# Editing a minibinder against a PTS system IIA subunit

The target is the lactose/cellobiose-specific IIA subunit of a PTS system from Erysipelotrichaceae.

Target sequence: MDNKIVETSFDIIFNAGEARTECERGLKALEELDYETAENHLKTANEFIVKAHTKHTEILQSYIGEMEGQPFYMIFSHAQDTLMTINSEILIAKHLIKISKALYDKIK

Starting binder sequence: SNALLDKRIKKKIKKFEKSFKKRKKKYVKQFNKVRRLKRSGKASEAEIQREMDKLVAIYVSIESDYLALMKEVEASGNPELAQELQAIMMQL

Folding the sequences together gives this model.
Amino acid sequence: MDNKIVETSFDIIFNAGEARTECERGLKALEELDYETAENHLKTANEFIVKAHTKHTEILQSYIGEMEGQPFYMIFSHAQDTLMTINSEILIAKHLIKISKALYDKIK
Amino acid sequence: SNALLDKRIKKKIKKFEKSFKKRKKKYVKQFNKVRRLKRSGKASEAEIQREMDKLVAIYVSIESDYLALMKEVEASGNPELAQELQAIMMQL
């Protein structure tokens, strides 16, 4: 039981890490104004974030059944922080692409 | 009296930190191994699970020692020692 929560927390971290990698690749493509490549990387990042959210929901469902008297799981707190941070980074990256496109269209 | 207790607790924190540095290296290596196996697409589910079990075991060993020592530190009533121990664990 404790090991299952720890294991699932690592699954969140692994998927969130893949999402971050794809987000970084998307931002690098944006630096070169390669919008199609940037958008494709963000699409892939979002797919990994969805997988991480699924695992996060699994832990929350476990907590609902066992929340009273349960120990604090430091790894779950870390996984949740990582997930929320990367989710925010992806949201910002999507807006940066839109802003860059708008500026490019006005300047060109 | 509290000064002697604080010195004993600080000794335990230093011992934990020394062990922690060694286990953190093992943890990072194992974490990266599981990540590589998952990324490769070549490893079986059984192989990934075995390596995941090792990662979980390393982490639980570190966390168990941390929680046991933090209990002693909190009982000592010195918040600076608690902050010191927490800062070590946060490096993980």

All structures and outcomes here are computed predictions, and none has been confirmed by experiment.

## Step 1: F31M, M52L, L55I, Y59R

With F31M, M52L, L55I and Y59R, predicted binding is much weaker than for the starting design. The binder's original residues, F31 on helix 1 and the others on helix 2, all rest against the target's F10. All but Y59 also meet target F14, while Y59 hydrogen-bonds to the backbone of target I75.

The variant cannot be placed reliably, so its contacts are unknown. Reshaping this hydrophobic cluster while adding a charge probably spoils the fit. The starting design stays.

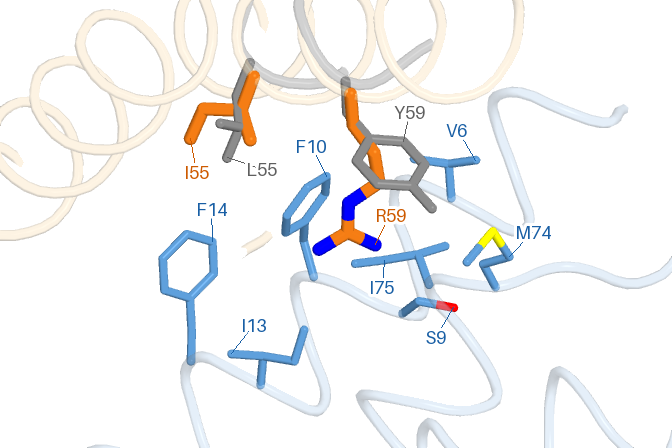
Y59R and L55I are overlaid on the earlier pose near target F10, F14 and I75, with old side chains gray, new ones orange and target residues blue. Here and below, any dashes link polar atoms that lie close in one sampled model; some don't hold up in repeat predictions, and the text doesn't count them.

## Step 2: K38R, E80A, Q86E

K38R, E80A and Q86E make the modelled interaction stronger. On binder helix 1, R38 does what lysine did, forming a salt bridge with target D11 and lying against target F14. Binder positions 80 and 86, on helix 3, have no lasting contact before or after.

Arginine's broad, flat charged group may suit a carboxylate beside an aromatic ring, but the unchanged contacts do not identify which edit helps. All three are carried forward.

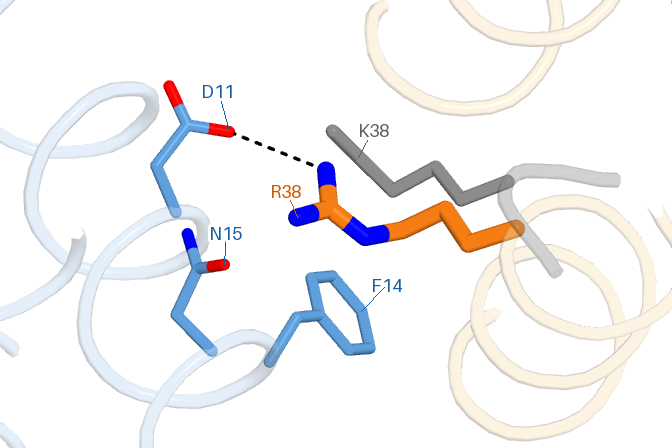
K38R is shown beside target D11, F14 and N15.

## Step 3: K7A, R36D, A68P

After K7A, R36D and A68P, predicted binding is about the same. None of these binder positions engages the target in either form, which may explain why even a charge reversal in helix 1 and a proline in helix 2 make little difference. The edits are not kept.

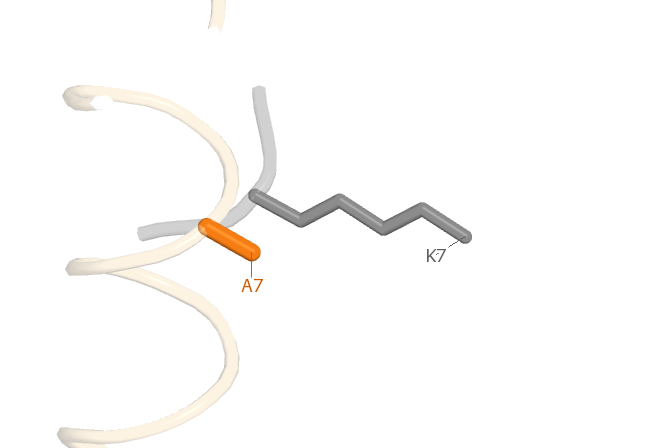
K7A is shown with no target residue close enough to draw.

## Step 4: Y27F, F31Y, R38K, V60L

The variant carrying Y27F, F31Y, R38K and V60L is predicted to bind much more weakly than the best design so far. Binder F27 still meets target F10, K38 retains the salt bridge, and position 60 remains marginal. However, Y31 loses target F10, and the binder's unedited R39 gives up its hydrogen bond to target T21 and sits near the like-charged target R25.

The added hydroxyl at position 31 may fit poorly in a nonpolar patch, though its effect is not isolated. The variant is dropped.

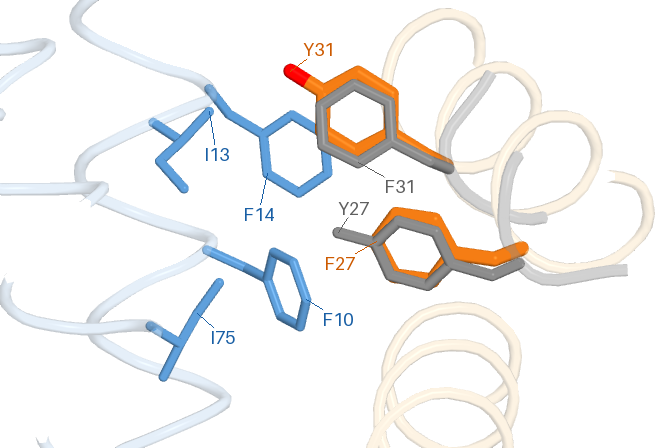
F31Y and Y27F are shown with target F10, I13, F14 and I75.

## Step 5: K15A, V60Q, M90G

K15A, V60Q and M90G leave the modelled interaction essentially unchanged. Binder Q60 gains a hydrogen bond to target N3, which valine only grazed, while binder V56 loses contact with N3. G90 gives up a faint touch on target M74, and position 15 stays off the interface.

An added hydrogen bond need not pay, perhaps because water already satisfies the same groups. These edits are left behind.

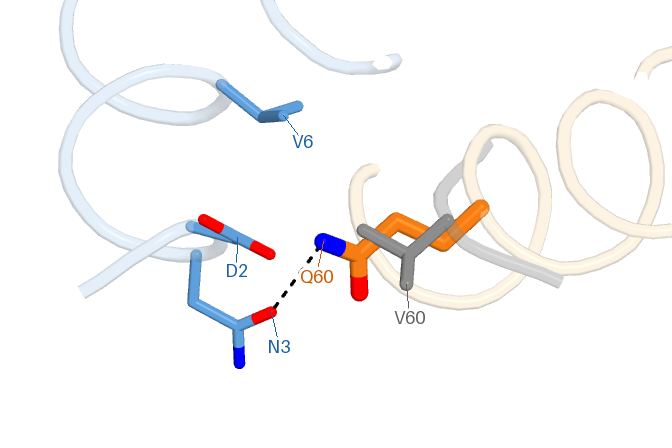
V60Q is shown near target D2, N3 and V6.

## Step 6: R38K, M52H, V56I, V60K

Together, R38K, M52H, V56I and V60K are computed to be strongly unfavorable. Binder M52 lay across target E7, F10 and F14; histidine gains a hydrogen bond to target D11 but lets go of F14. I56 loses target N3, K60 remains peripheral, and K38 keeps its partners. Binder R39 again loses target T21 and approaches target R25.

Poorer hydrophobic packing may outweigh the polar gains, which include a salt bridge from binder R35 to target E18. Nothing is kept.

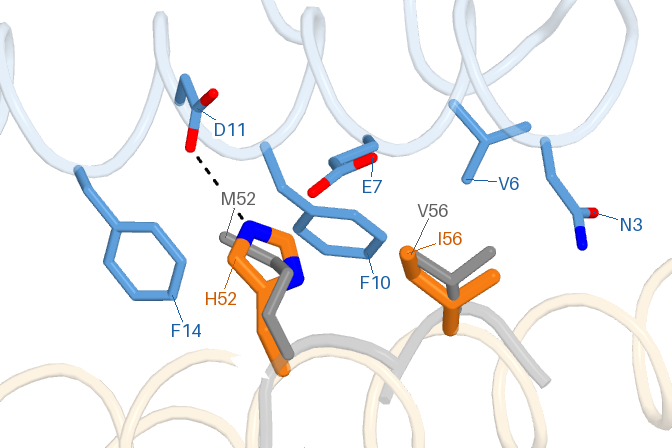
V56I and M52H are shown among target N3, V6, E7, F10, D11 and F14.

## Step 7: F31H, R38K, R39F, Y59T

With F31H, R38K, R39F and Y59T, the design is less likely to bind, by the model. Binder T59 keeps tyrosine's packing partners but loses the hydrogen bond to the target I75 backbone, which binder E63 now reaches. H31 loses target I13, while K38 holds its contacts. F39 exchanges arginine's salt bridge to target E18 and hydrogen bond to T21 for broader packing that includes target F14, N15 and F48.

The new contacts apparently do not repay the losses, and the step 2 design stands.

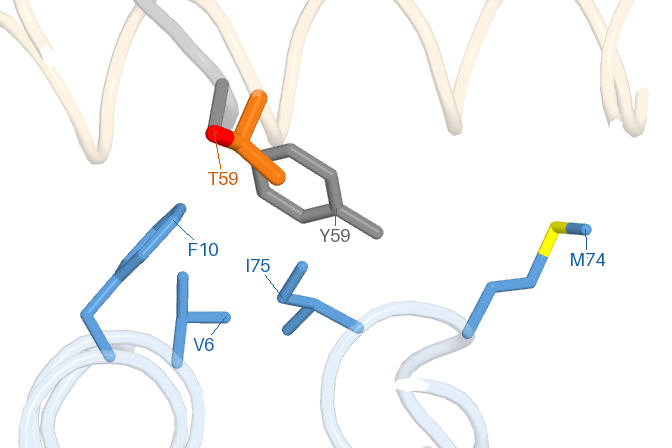
Y59T is shown with target V6, F10, M74 and I75.

## Step 8: L4A, R36D, S61N, M90G

The design with L4A, R36D, S61N and M90G is predicted to bind more tightly. Of these binder residues, only M90 even brushed the target, at M74, and none of the replacements makes a persistent contact.

The contacts do not explain the gain, and R36D and M90G each appeared earlier in a neutral combination. All four edits join the best design so far.

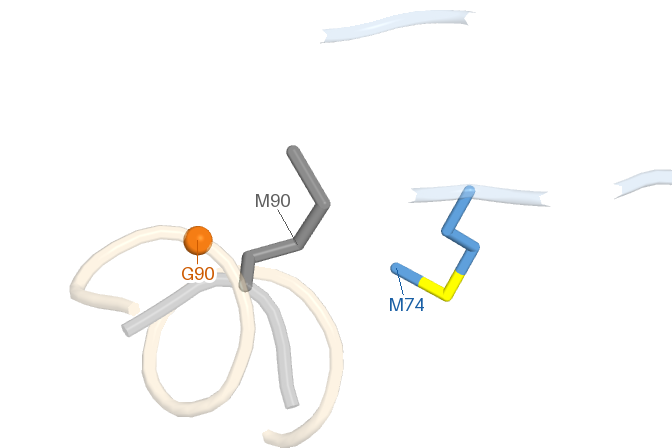
M90G is shown near target M74.

## Step 9: Y27W, F31E, R39Q, Y66W

Y27W, F31E, R39Q and Y66W weaken the modelled interaction. Binder W27 reaches target I75 as well as F10, and W66 stays on target M74. But E31 loses target F10 and I13, and Q39 touches target E18 without arginine's salt bridge or its bond to target T21.

A plausible reading is that charge is added where the target is nonpolar and removed where it is acidic. The edits are discarded.

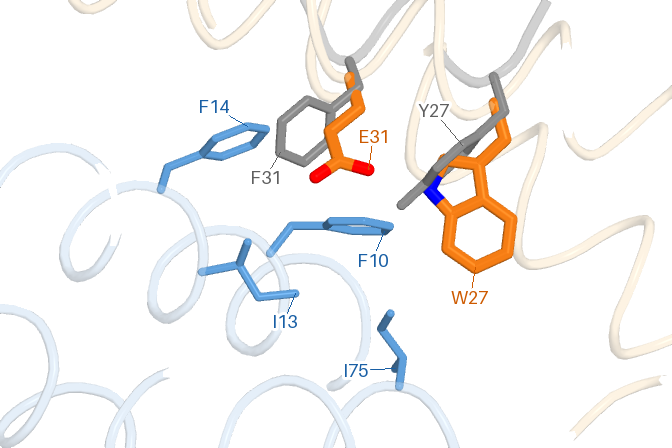
F31E and Y27W are shown beside target F10, I13, F14 and I75.

## Step 10: F31I, R35I, E63R, Y66A

After F31I, R35I, E63R and Y66A, predicted binding is far weaker. Previously, binder F31 and R35 covered target F14, while E63 and Y66 on helix 2 met target M1 and M74, respectively.

No dependable arrangement emerges for the variant. Removing aromatic rings from separate parts of the binding face may cost too much packing. The step 8 design remains.

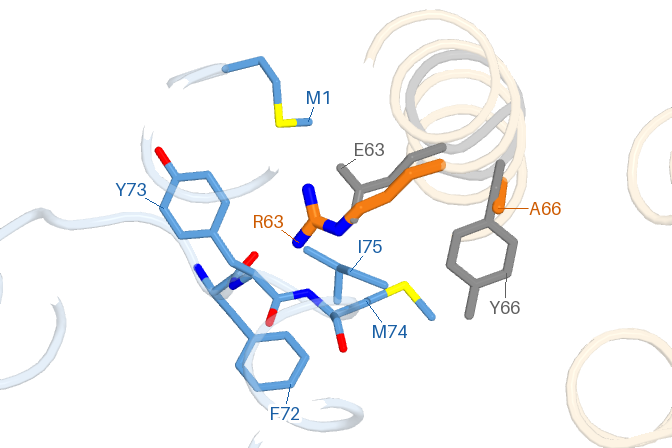
E63R and Y66A are overlaid on the earlier pose near target M1, F72, Y73 and M74.

## Step 11: L55Q, V60F, E63F

L55Q, V60F and E63F, all on binder helix 2, are computed to be highly unfavorable. The new rings find partners: F60 meets target D2, N3, V6 and Y73, and F63 meets target P71 and Y73, both leaving target M1. Meanwhile, polar Q55 keeps target F10 but loses F14.

Extra packing at the rim seems a poor substitute for a central leucine, although the rings could also be disruptive. None is retained.

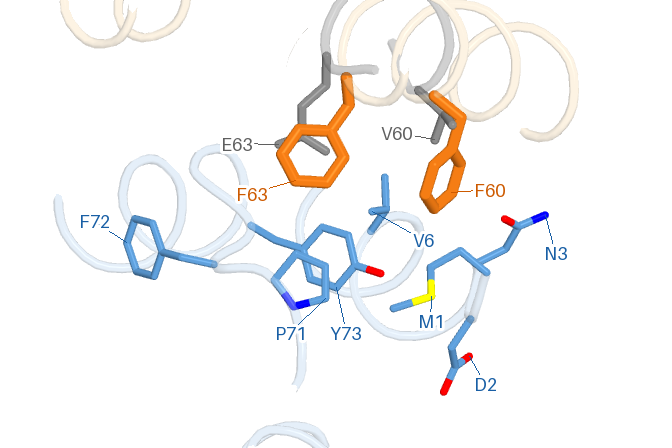
V60F and E63F are shown with target M1, N3, V6, P71 and Y73.

## Step 12: Y27R, R38E, R39K, Y59L

Y27R, R38E, R39K and Y59L make the design much less likely to bind, by the model. Its position on the target is uncertain, so only the old contacts offer clues.

Binder E38 would face the like-charged target D11, R27 would bring charge to target F10, and L59 lacks the hydroxyl for bonding to the target backbone. K39 at least preserves the charge that paired with target E18. The set is rejected.

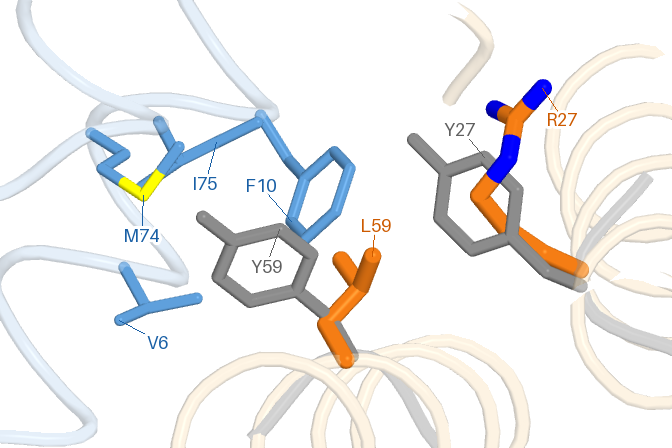
Y59L and Y27R are overlaid on the earlier pose beside target V6, F10, M74 and I75.

## Step 13: F31M, R35Q, V56L, L67R

With F31M, R35Q, V56L and L67R, the modelled interaction gets much weaker. Binder M31 and Q35 still touch target F14, but M31 loses target F10 and I13, and L56 loses target N3. R67 gains a hydrogen bond to the target F72 backbone, whereas leucine only skimmed target M1.

Shape may matter as much as hydrophobicity here, since methionine lacks phenylalanine's broad face. The best design so far is unchanged.

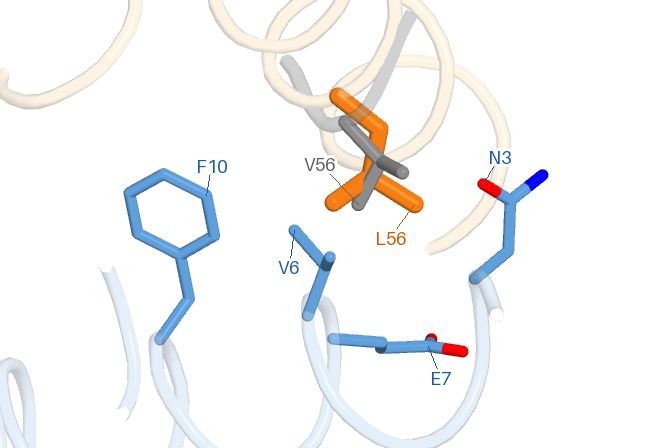
V56L is shown among target N3, V6, E7 and F10.

## Step 14: F31Y, R38K, M52H

The combination of F31Y, R38K and M52H is predicted to bind far more weakly. Yet each edited binder residue keeps its partners, and H52 adds a hydrogen bond to the target E7 backbone. The visible loss is between binder V56 and target F10.

The contacts hardly explain so large a drop, though burying polar groups against aromatic rings may contribute. The edits are not adopted.

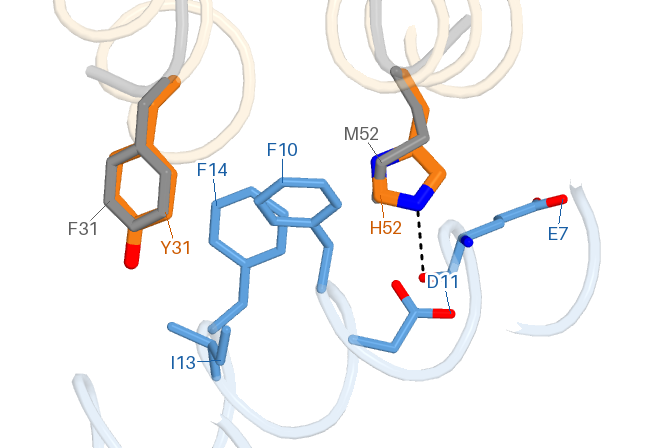
M52H and F31Y are shown with target E7, F10, D11, I13 and F14.

## Step 15: R35A, R38K, E63N, A68P

R35A, R38K, E63N and A68P give weaker predicted binding. Binder A35 and K38 preserve their contacts, and P68 has none. N63 moves from target M1 to F72, which binder Y59 and V60 now also touch. Binder Y66 loses target M74, and R39 loses target T21.

This suggests that helix 2 sits differently, but the proline cannot simply be blamed, since it was tolerated in step 3. The variant is set aside.

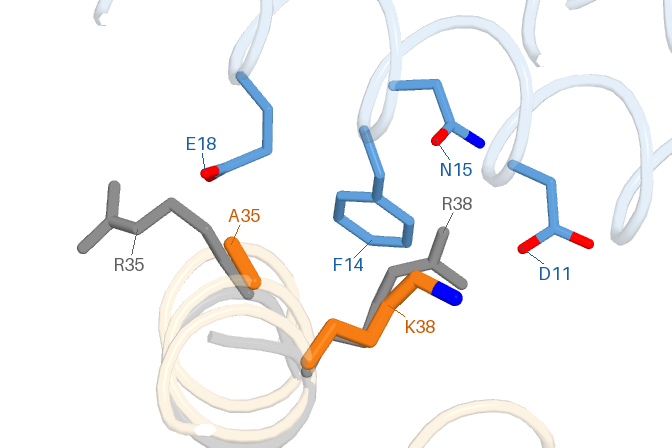
R38K and R35A are shown beside target D11, F14, N15 and E18.

## Step 16: F31Y, R38K, V60L, M89W

As a group, F31Y, R38K, V60L and M89W are computed to be unfavorable. Binder Y31 and K38 keep their partners, and W89 on helix 3 meets target M74 as methionine did. Binder L67 gains M74 too, but L60 loses target V6, E63 loses target M1, and R39 loses target T21.

F31Y and R38K recur from steps 4 and 14, so either may be less conservative than it looks. The step 8 design stays.

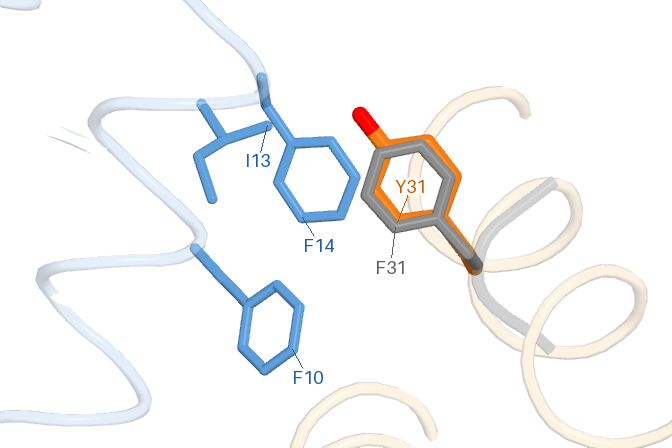
F31Y is shown against target F10, I13 and F14.

## Step 17: Q49R, L55F, L67M

With Q49R, L55F and L67M on helix 2, the binder is much less likely to bind, by the model. Its Q49 had hydrogen-bonded to target E7, L55 had fitted against target F10 and F14, and L67 had only grazed target M1.

The new complex is too uncertain to read. Position 55 may lack room for a ring, but the other edits could also matter. None is carried forward.

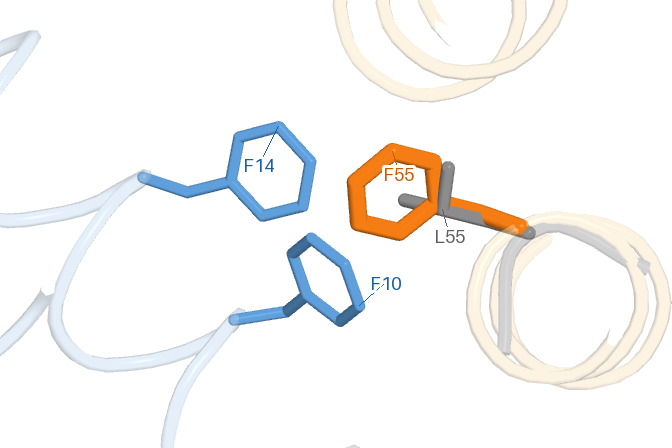
L55F is overlaid on the earlier pose next to target F10 and F14.

## The final design

The best design overall comes from step 8 and is predicted to bind more tightly than the start. It carries L4A, R36D, K38R, S61N, E80A, Q86E and M90G, of which only K38R contacts the target consistently.

Final binder sequence: SNAALDKRIKKKIKKFEKSFKKRKKKYVKQFNKVRDLRRSGKASEAEIQREMDKLVAIYVNIESDYLALMKEVEASGNPALAQELEAIMGQL

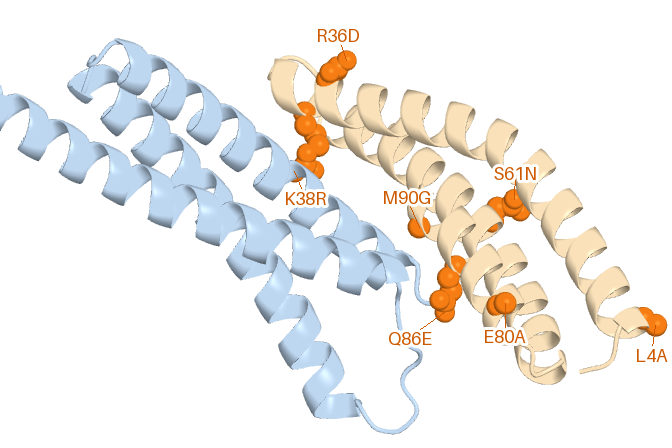
The final complex is shown with the target pale blue, the binder pale orange and side chains that differ from the start as orange spheres.

## What this target wants from a binder

The predictions favor a closely fitted hydrophobic surface around target F10 and F14. The binder supplies it with aromatic Y27 and F31, nonpolar V34, M52, L55 and V56, and the long side chain of R35. Its Y59 adds both a ring and a hydrogen bond to the target I75 backbone, while Y66 and M89 cover target M74.

Around that core, they favor complementary polar groups: binder R38 for target D11, R39 for target E18 and T21, and Q49 for target E7.

They disfavor charge or added polarity in the core, an acid facing target D11, and rim contacts gained at the core's expense. Every variant that replaces binder F31, R38, M52, L55, V56 or Y59 has weaker predicted binding, even when the substitute is similar. Because the edits always come in groups, these preferences are inferred from recurring patterns. Positions outside the interface appear the most forgiving places to edit.